Scientist: The target is nitrogen regulatory protein P-II from Alphaproteobacteria: MTAFELSLHRLRKIEIVVRAEDHHMVEDLLEASGIGGWTKIRDVAGMGHSGFHQGKTIFNDQTGLVMYVGVAESKVISDVARGLSRLFETRAGVTFLSDVEVIRSDYFATHETVAR

The starting binder is a nanobody, numbered sequentially rather than by an antibody scheme: EVQLVESGGGVVQPGGSLRLSCAASGWTFFFFNMHWVRQAPGKGPEWVSSISWFENTTLYADSVKGRFTISRDNSKNTLYLQMNSLRPEDTALYYCARTGFSLLPPGLTMEDFTYSSQGTLVTVSS

Here is the predicted structure of the unmutated complex.
Amino acid sequence: MTAFELSLHRLRKIEIVVRAEDHHMVEDLLEASGIGGWTKIRDVAGMGHSGFHQGKTIFNDQTGLVMYVGVAESKVISDVARGLSRLFETRAGVTFLSDVEVIRSDYFATHETVAR
Amino acid sequence: EVQLVESGGGVVQPGGSLRLSCAASGWTFFFFNMHWVRQAPGKGPEWVSSISWFENTTLYADSVKGRFTISRDNSKNTLYLQMNSLRPEDTALYYCARTGFSLLPPGLTMEDFTYSSQGTLVTVSS
Repeated sequence: MTAFELSLHRLRKIEIVVRAEDHHMVEDLLEASGIGGWTKIRDVAGMGHSGFHQGKTIFNDQTGLVMYVGVAESKVISDVARGLSRLFETRAGVTFLSDVEVIRSDYFATHETVAR
Repeated sequence: EVQLVESGGGVVQPGGSLRLSCAASGWTFFFFNMHWVRQAPGKGPEWVSSISWFENTTLYADSVKGRFTISRDNSKNTLYLQMNSLRPEDTALYYCARTGFSLLPPGLTMEDFTYSSQGTLVTVSS
């Protein structure tokens, strides 16, 4: 049991799934947004409008899917989503937005990374 | 790798005009705010103009307002600066630069910019 009351911070989460070949565009978008960090999950498989996708193995072939997970203040996530709507006009992908609570509020509470 | 290549500089008489171009390659031009920065001989860098990534909001330094026009063509990954009514004090090496979504003047420092080392030289002299 934690000794002090658990402090939860409400933030927004974005999940982004694109073809591995498009990773550089998503990473550029995330860099431009000023988001403090993200998790990249390689070799994702899934089924969608363009059929089943699965990444290649030993040679780092980027024919499969990659997923990005980011958590930040609502304004930052809205900006990322706005950029994704433009990217998806010409590229395959999906994104999901949700409300989350985080335990390490000091780690995520620096919403000022966008405004610095 | 971020690549920015400036062109269009030259020697012009006071009152003349020039159009600078900045070609971007190796990155997703659309997602960034774009800027022109200049450095006169023996002086520090000076911000000139900015254009925002999404809405194309333009900003100008007071010294160039009304004479310079910044624009961008996202389909050609190219930034432009139309310079009219040029003065000798506009003589400088002109650089294009980029920043992320929320980083627009005022309040930026030169360390906030990502730019090429090349630049294009503008000389205004009679």

How does it sit?

Colleague: All structures and outcomes here are model predictions, untested by experiment. The binder lies against two helical stretches. On one, its T28 hydrogen-bonds to target D28, its R98 forms a salt bridge with target E31, and its F32 rests on target A32. On the other, binder W53 meets target R82 and G83, F54 meets target R82 and R86, and F30 meets target R86. Binder F31 and F101 span both.

Scientist: Binder F31 lies against target D28, L29 and G83. Should F31->P go into affinity maturation?

Colleague: No; it is predicted to undermine binding severely, and no reliable pose emerges. Proline probably cannot fill the ring's space and may distort the loop.

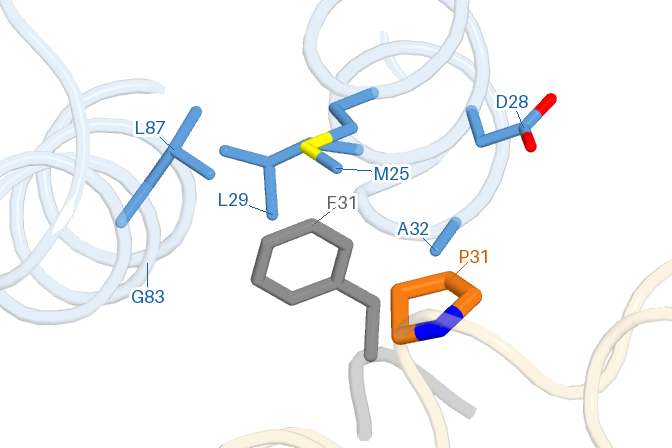
F31->P beside target D28, L29 and G83, with the old side chain gray, the new one orange and target residues blue. Each close-up shows one of several predicted models, with close polar atoms joined by dashes; the text counts only contacts that most of the models share.

Scientist: Binder F101 touches target L29, A32, S33 and D79, bonding backbone to backbone with A32; binder S102 has no lasting contact. What is the impact of F101->Y with S102->E?

Colleague: Predicted binding strength falls sharply, leaving the placement uncertain. The added hydroxyl or negative charge may sit badly near target D79, but neither is isolated.

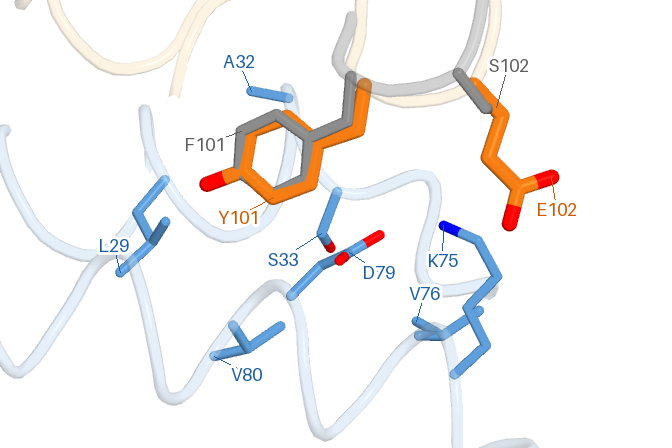
F101->Y and S102->E near target L29, A32, S33 and D79.

Scientist: Binder F30 rests on target R86, and binder G100 grazes target A32. How would binding shift with F30->I and G100->I?

Colleague: It is expected to strengthen, so this candidate becomes the parent, the design to build on and compare against. I100 settles onto target A32, while I30 only brushes target R86. Binder F54 gains a backbone hydrogen bond to target R86, and binder E55 a salt bridge to target R82, though R98 loses its bridge. Covering the small, nonpolar alanine plausibly helps, but either replacement could be responsible.

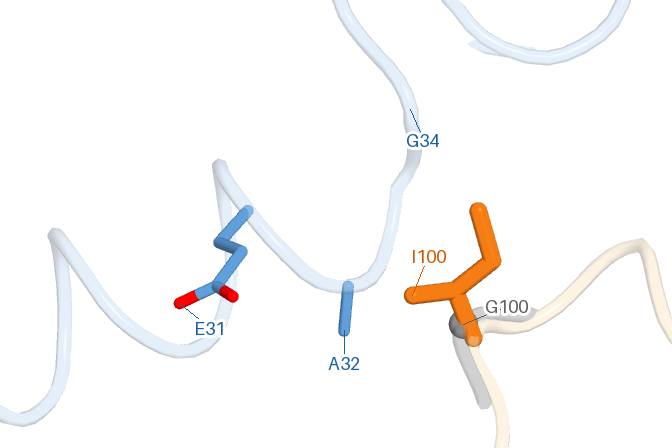
G100->I beside target E31, A32 and G34.

Scientist: Can you tell me how binding shifts with F101->N, which removes the ring lying against target L29, A32, S33 and D79?

Colleague: It shifts upward in the predictions, giving a new parent. N101 gives up that packing, keeps the backbone bond and adds a hydrogen bond to the backbone of target A32. Elsewhere in the binder, F32 reaches target D28, W53 gains a backbone hydrogen bond to target R86, and R98 regains target E31. A smaller residue may let the whole interface seat better.

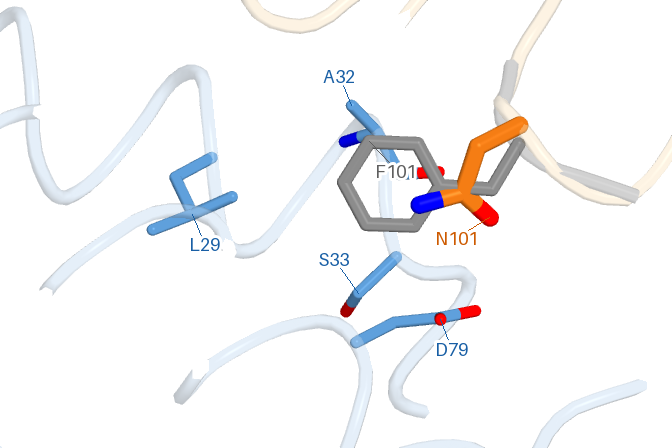
F101->N among target L29, A32, S33 and D79.

Scientist: Binder I30 brushes target R86, F54 lies on target R82 and R86, and N101 bonds to target A32. Should I30->E, F54->E and N101->M go forward?

Colleague: Yes; together they seem to boost modelled binding, and this becomes the parent. E54 keeps the old contacts and adds a salt bridge to target R82, while E30 only skims target R86. M101 keeps the backbone bond and nestles against target A32, S33 and D79. Binder F31 and F32 lose target D28, and W53 loses target D79. Charge pairing and methionine's flexible packing may both contribute.

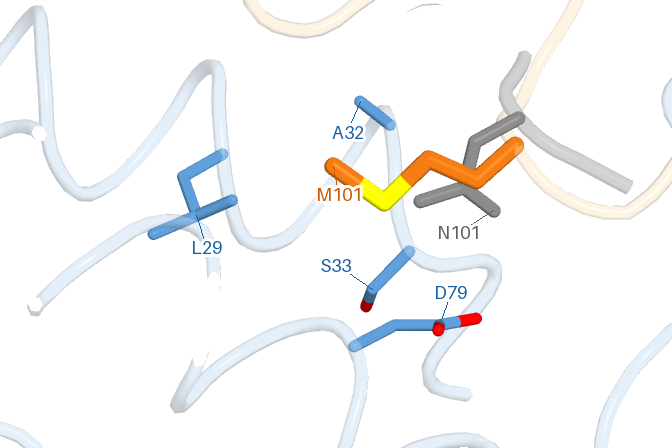
N101->M among target L29, A32, S33 and D79.

Scientist: Binder I100 covers target A32, while binder W27 and L103 graze target D28 and E112, respectively. What do W27->F, I100->P and L103->G do?

Colleague: Computed binding strength decreases, so the parent stays. F27 remains marginal, P100 scarcely reaches target A32, G103 has no stable partner, and binder W53 loses its bond to target R86. Reduced packing or an altered loop could explain it.

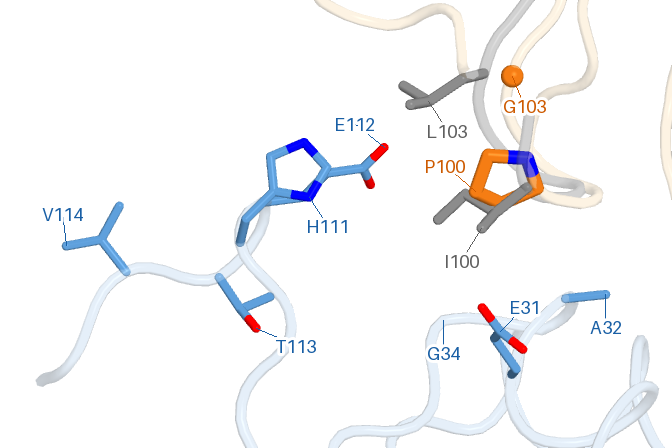
I100->P and L103->G near target A32 and E112.

Scientist: Binder E54 pairs with target R82 and bonds to R86, resting on both; binder T114 has no regular contact. How would binding shift with E54->F and T114->P?

Colleague: It would probably not shift, by prediction, and the parent stays. F54 touches only target R82, and P114 remains unengaged. Binder E30 gains a backbone hydrogen bond to target R86, perhaps offsetting the losses.

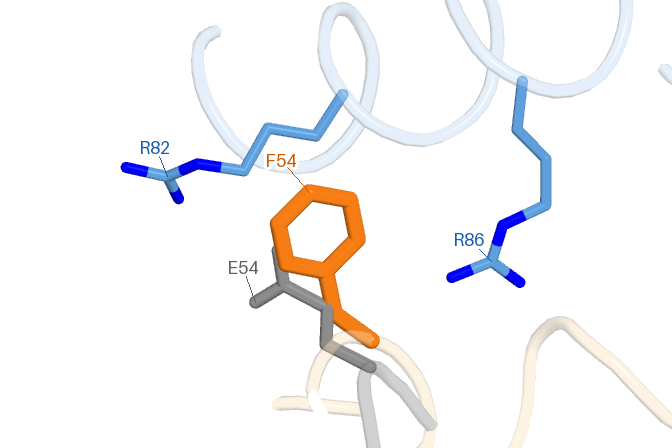
E54->F beside target R82 and R86.

Scientist: Binder W53 lies over target R82 and G83, with a backbone bond to R86. Does binding shift with W53->E?

Colleague: It shifts far downward in the model. E53 forms a salt bridge with target R86, but the binder moves and its M101 loses target S33. Glycine likely leaves room on the helix for a broad ring, whose packing a charge pair cannot replace.

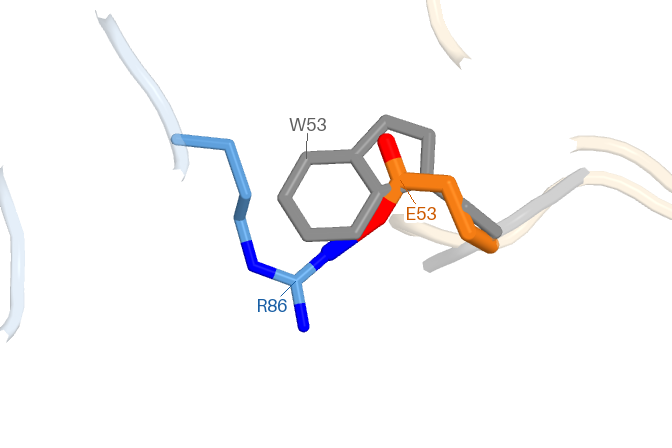
W53->E near target R86, with the old binder laid onto the new pose.

Scientist: Binder E54 engages target R82 and R86, and M101 touches target A32, S33 and D79. Should E54->I and M101->F go into maturation?

Colleague: No; they are predicted to undermine binding. I54 keeps only packing against target R82. F101 adds target L29, and binder E55 bridges to target R82, yet these gains don't rescue it. The ring may fit less well, consistent with F101->N, though I54 could share the blame.

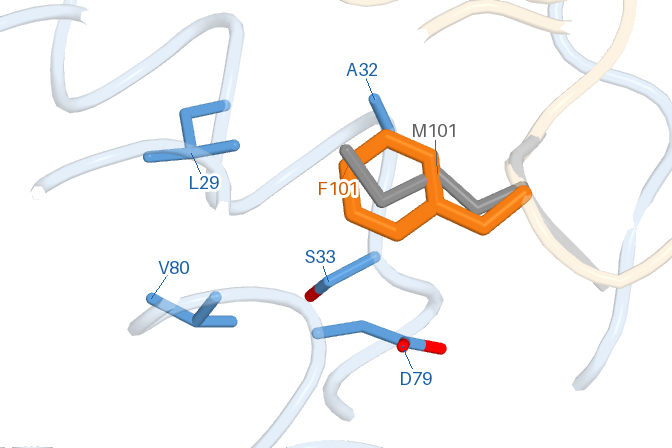
M101->F among target L29, A32, S33 and D79.

Scientist: Binder I100 sits on target A32, while binder T114 lacks a steady partner. What is the impact of I100->N with T114->K?

Colleague: Predicted binding strength is essentially unaffected, and neither is kept. N100 still covers target A32, and K114 finds no lasting contact. Position 100 apparently need not be hydrophobic.

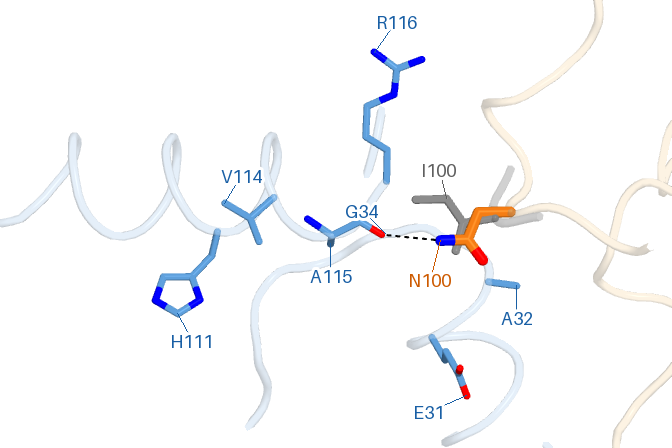
I100->N beside target E31, A32 and G34.

Scientist: How would binding shift with E54->F alone, given the glutamate's bonds to target R82 and R86?

Colleague: It is expected to stay about level, so E54 remains. F54 rests on target R82, without the salt bridge or R86 contacts. Those interactions seem dispensable, or ring packing compensates.

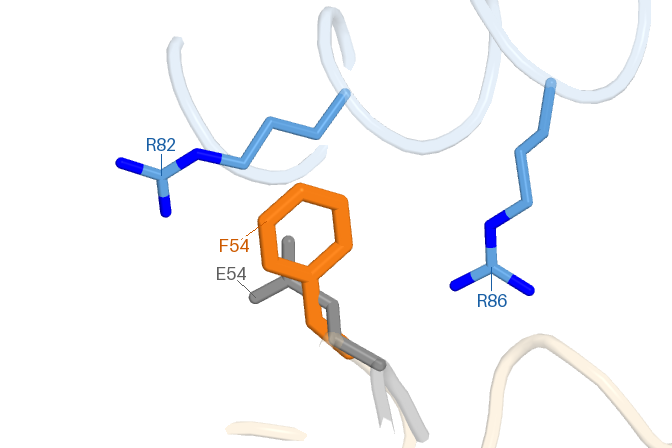
E54->F next to target R82 and R86.

Scientist: Binder W27 skims target D28, I100 covers target A32, and binder P105 makes no consistent contact. Can you say how binding shifts with W27->F, I100->L and P105->G?

Colleague: It doesn't shift appreciably in the predictions, and the parent stands. Contacts are much the same, with leucine apparently doing isoleucine's job.

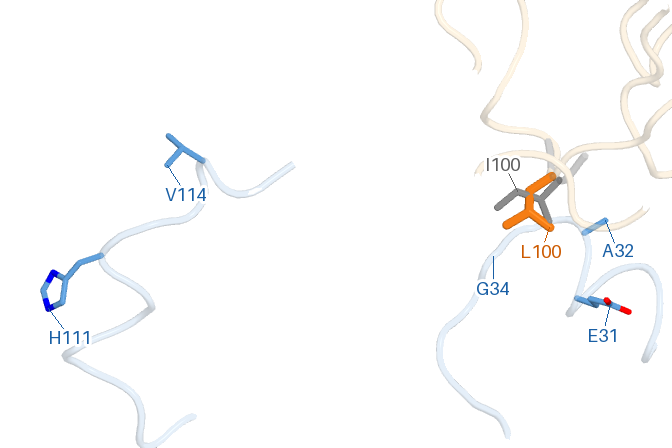
I100->L beside target E31, A32 and G34.

Scientist: Binder F31 now touches target L29 and G83, and I100 target A32. Should F31->I and I100->Y go forward?

Colleague: No; computed binding suffers greatly, and the binder cannot be placed with confidence. Isoleucine may fail to span the helices, tyrosine may be too bulky, or both.

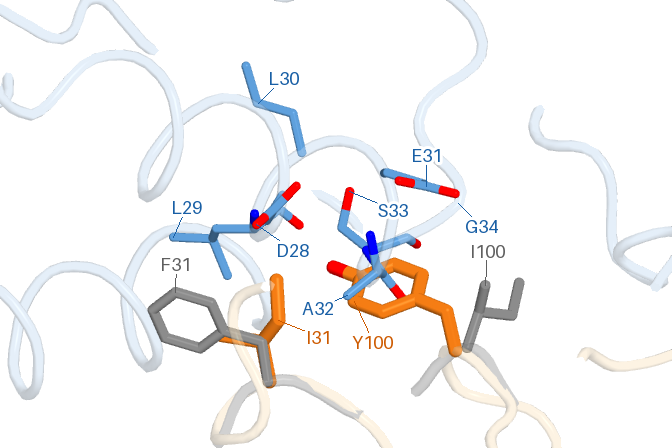
I100->Y and F31->I near target L29 and A32, with the variant laid onto the parent's pose.

Scientist: Binder T28 hydrogen-bonds to target D28, F32 meets target A32, and M101 meets target A32, S33 and D79. What do T28->F, F32->K and M101->Y do?

Colleague: Predicted binding strength drops steeply, with no dependable pose. Losing threonine's hydroxyl, putting charge against alanine and crowding position 101 are all possible causes.

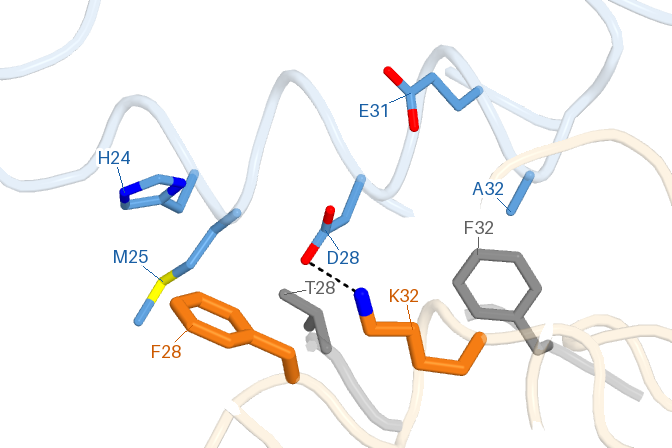
T28->F and F32->K near target D28, E31 and A32.

Scientist: Binder F32 and I100 both contact target A32, and binder D112 grazes target R116. How would binding shift with F32->R, I100->Y and D112->H?

Colleague: It would likely weaken greatly, according to a prediction that again yields no trustworthy pose. Arginine and tyrosine may crowd target A32, though no single replacement can be blamed.

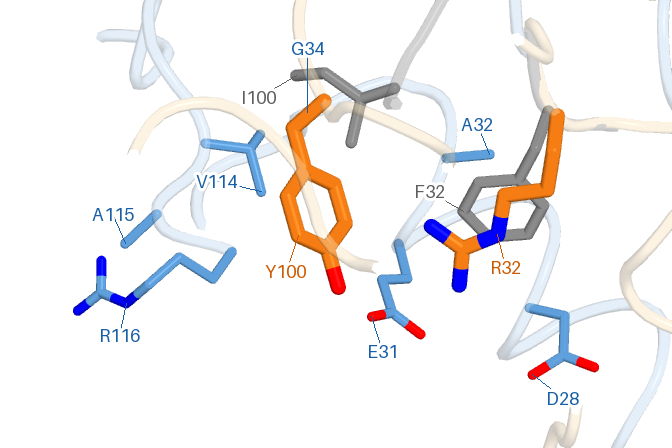
I100->Y and F32->R near target E31 and A32, with the variant laid onto the parent's pose.

Scientist: Binder F31 lies on target L29 and G83, while binder W27 and S102 brush target D28 and E112, respectively. Does binding shift with W27->R, F31->M and S102->R?

Colleague: Modelled binding shifts far downward. R27 meets target H24 and pairs with target D28, and binder I100 reaches target G34. But M31 loses target G83, and binder T28 loses its backbone bond. R102 bonds to the backbone of target S33 while pressing against the likewise positive target K75. Repulsion and lost anchoring may outweigh the gains.

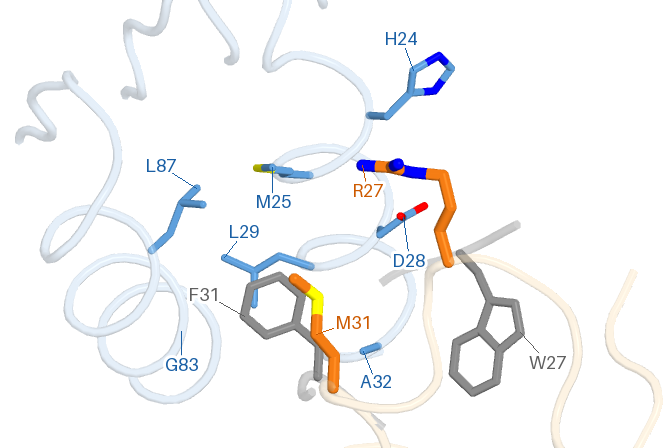
F31->M and W27->R near target H24, D28, L29 and G83.

Scientist: Binder E30 skims target R86, I100 covers target A32, and L103 grazes target E112. Should E30->I, I100->T and L103->K go into maturation?

Colleague: They are optional; predicted binding seems unaffected, so the parent stays. I30 rests on target R86, T100 still covers target A32, and K103 has no firm contact. These positions appear fairly tolerant.

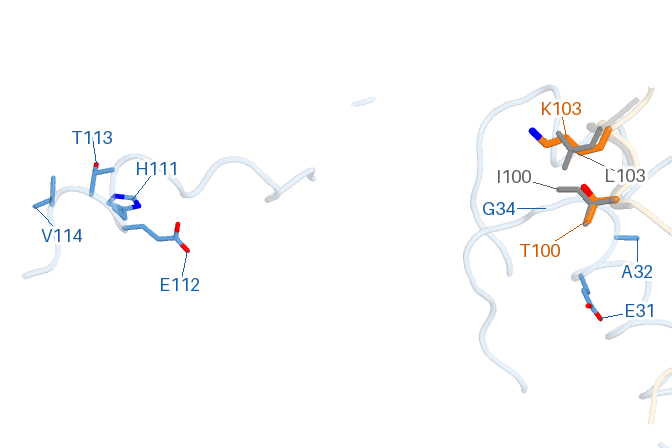
I100->T and L103->K near target A32 and E112.

Scientist: Which candidate is best overall?

Colleague: The one carrying F30->E, F54->E, G100->I and F101->M relative to the start: EVQLVESGGGVVQPGGSLRLSCAASGWTFEFFNMHWVRQAPGKGPEWVSSISWEENTTLYADSVKGRFTISRDNSKNTLYLQMNSLRPEDTALYYCARTIMSLLPPGLTMEDFTYSSQGTLVTVSS

Its predicted binding is far better than the start's, with a confidently modelled interface.

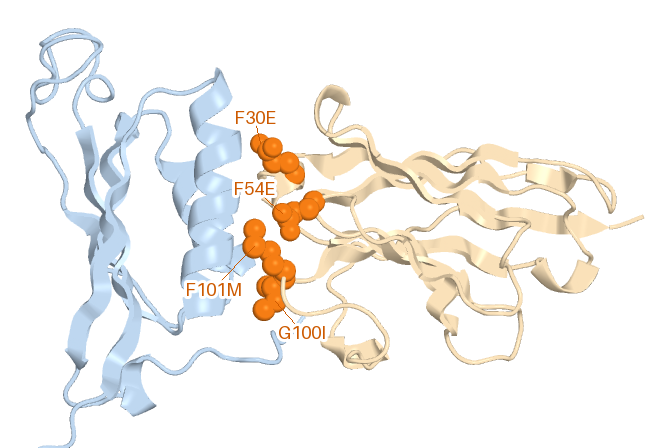
The final complex, target pale blue and binder pale orange, with side chains that differ from the start as orange spheres.

Scientist: What does this target want from a binder?

Colleague: The predictions favor aromatic binder residues over the helices: F31 on target L29 and G83, and W53 on target R82 and G83. The preferred design also keeps T28 bonded to target D28, R98 paired with target E31, and F32 on target A32, though their individual contributions are unresolved.

Around target A32, they favor moderate size: isoleucine at binder position 100, with leucine, asparagine or threonine tolerated, and methionine or asparagine at 101, preserving the backbone bond. Binder position 54 accepts glutamate or phenylalanine.

They disfavor losing the ring at binder position 31 or 53. On evidence from combined replacements only, they also disfavor tyrosine at 100 or 101, proline at 100, positive charge at 32, and either charge at 102.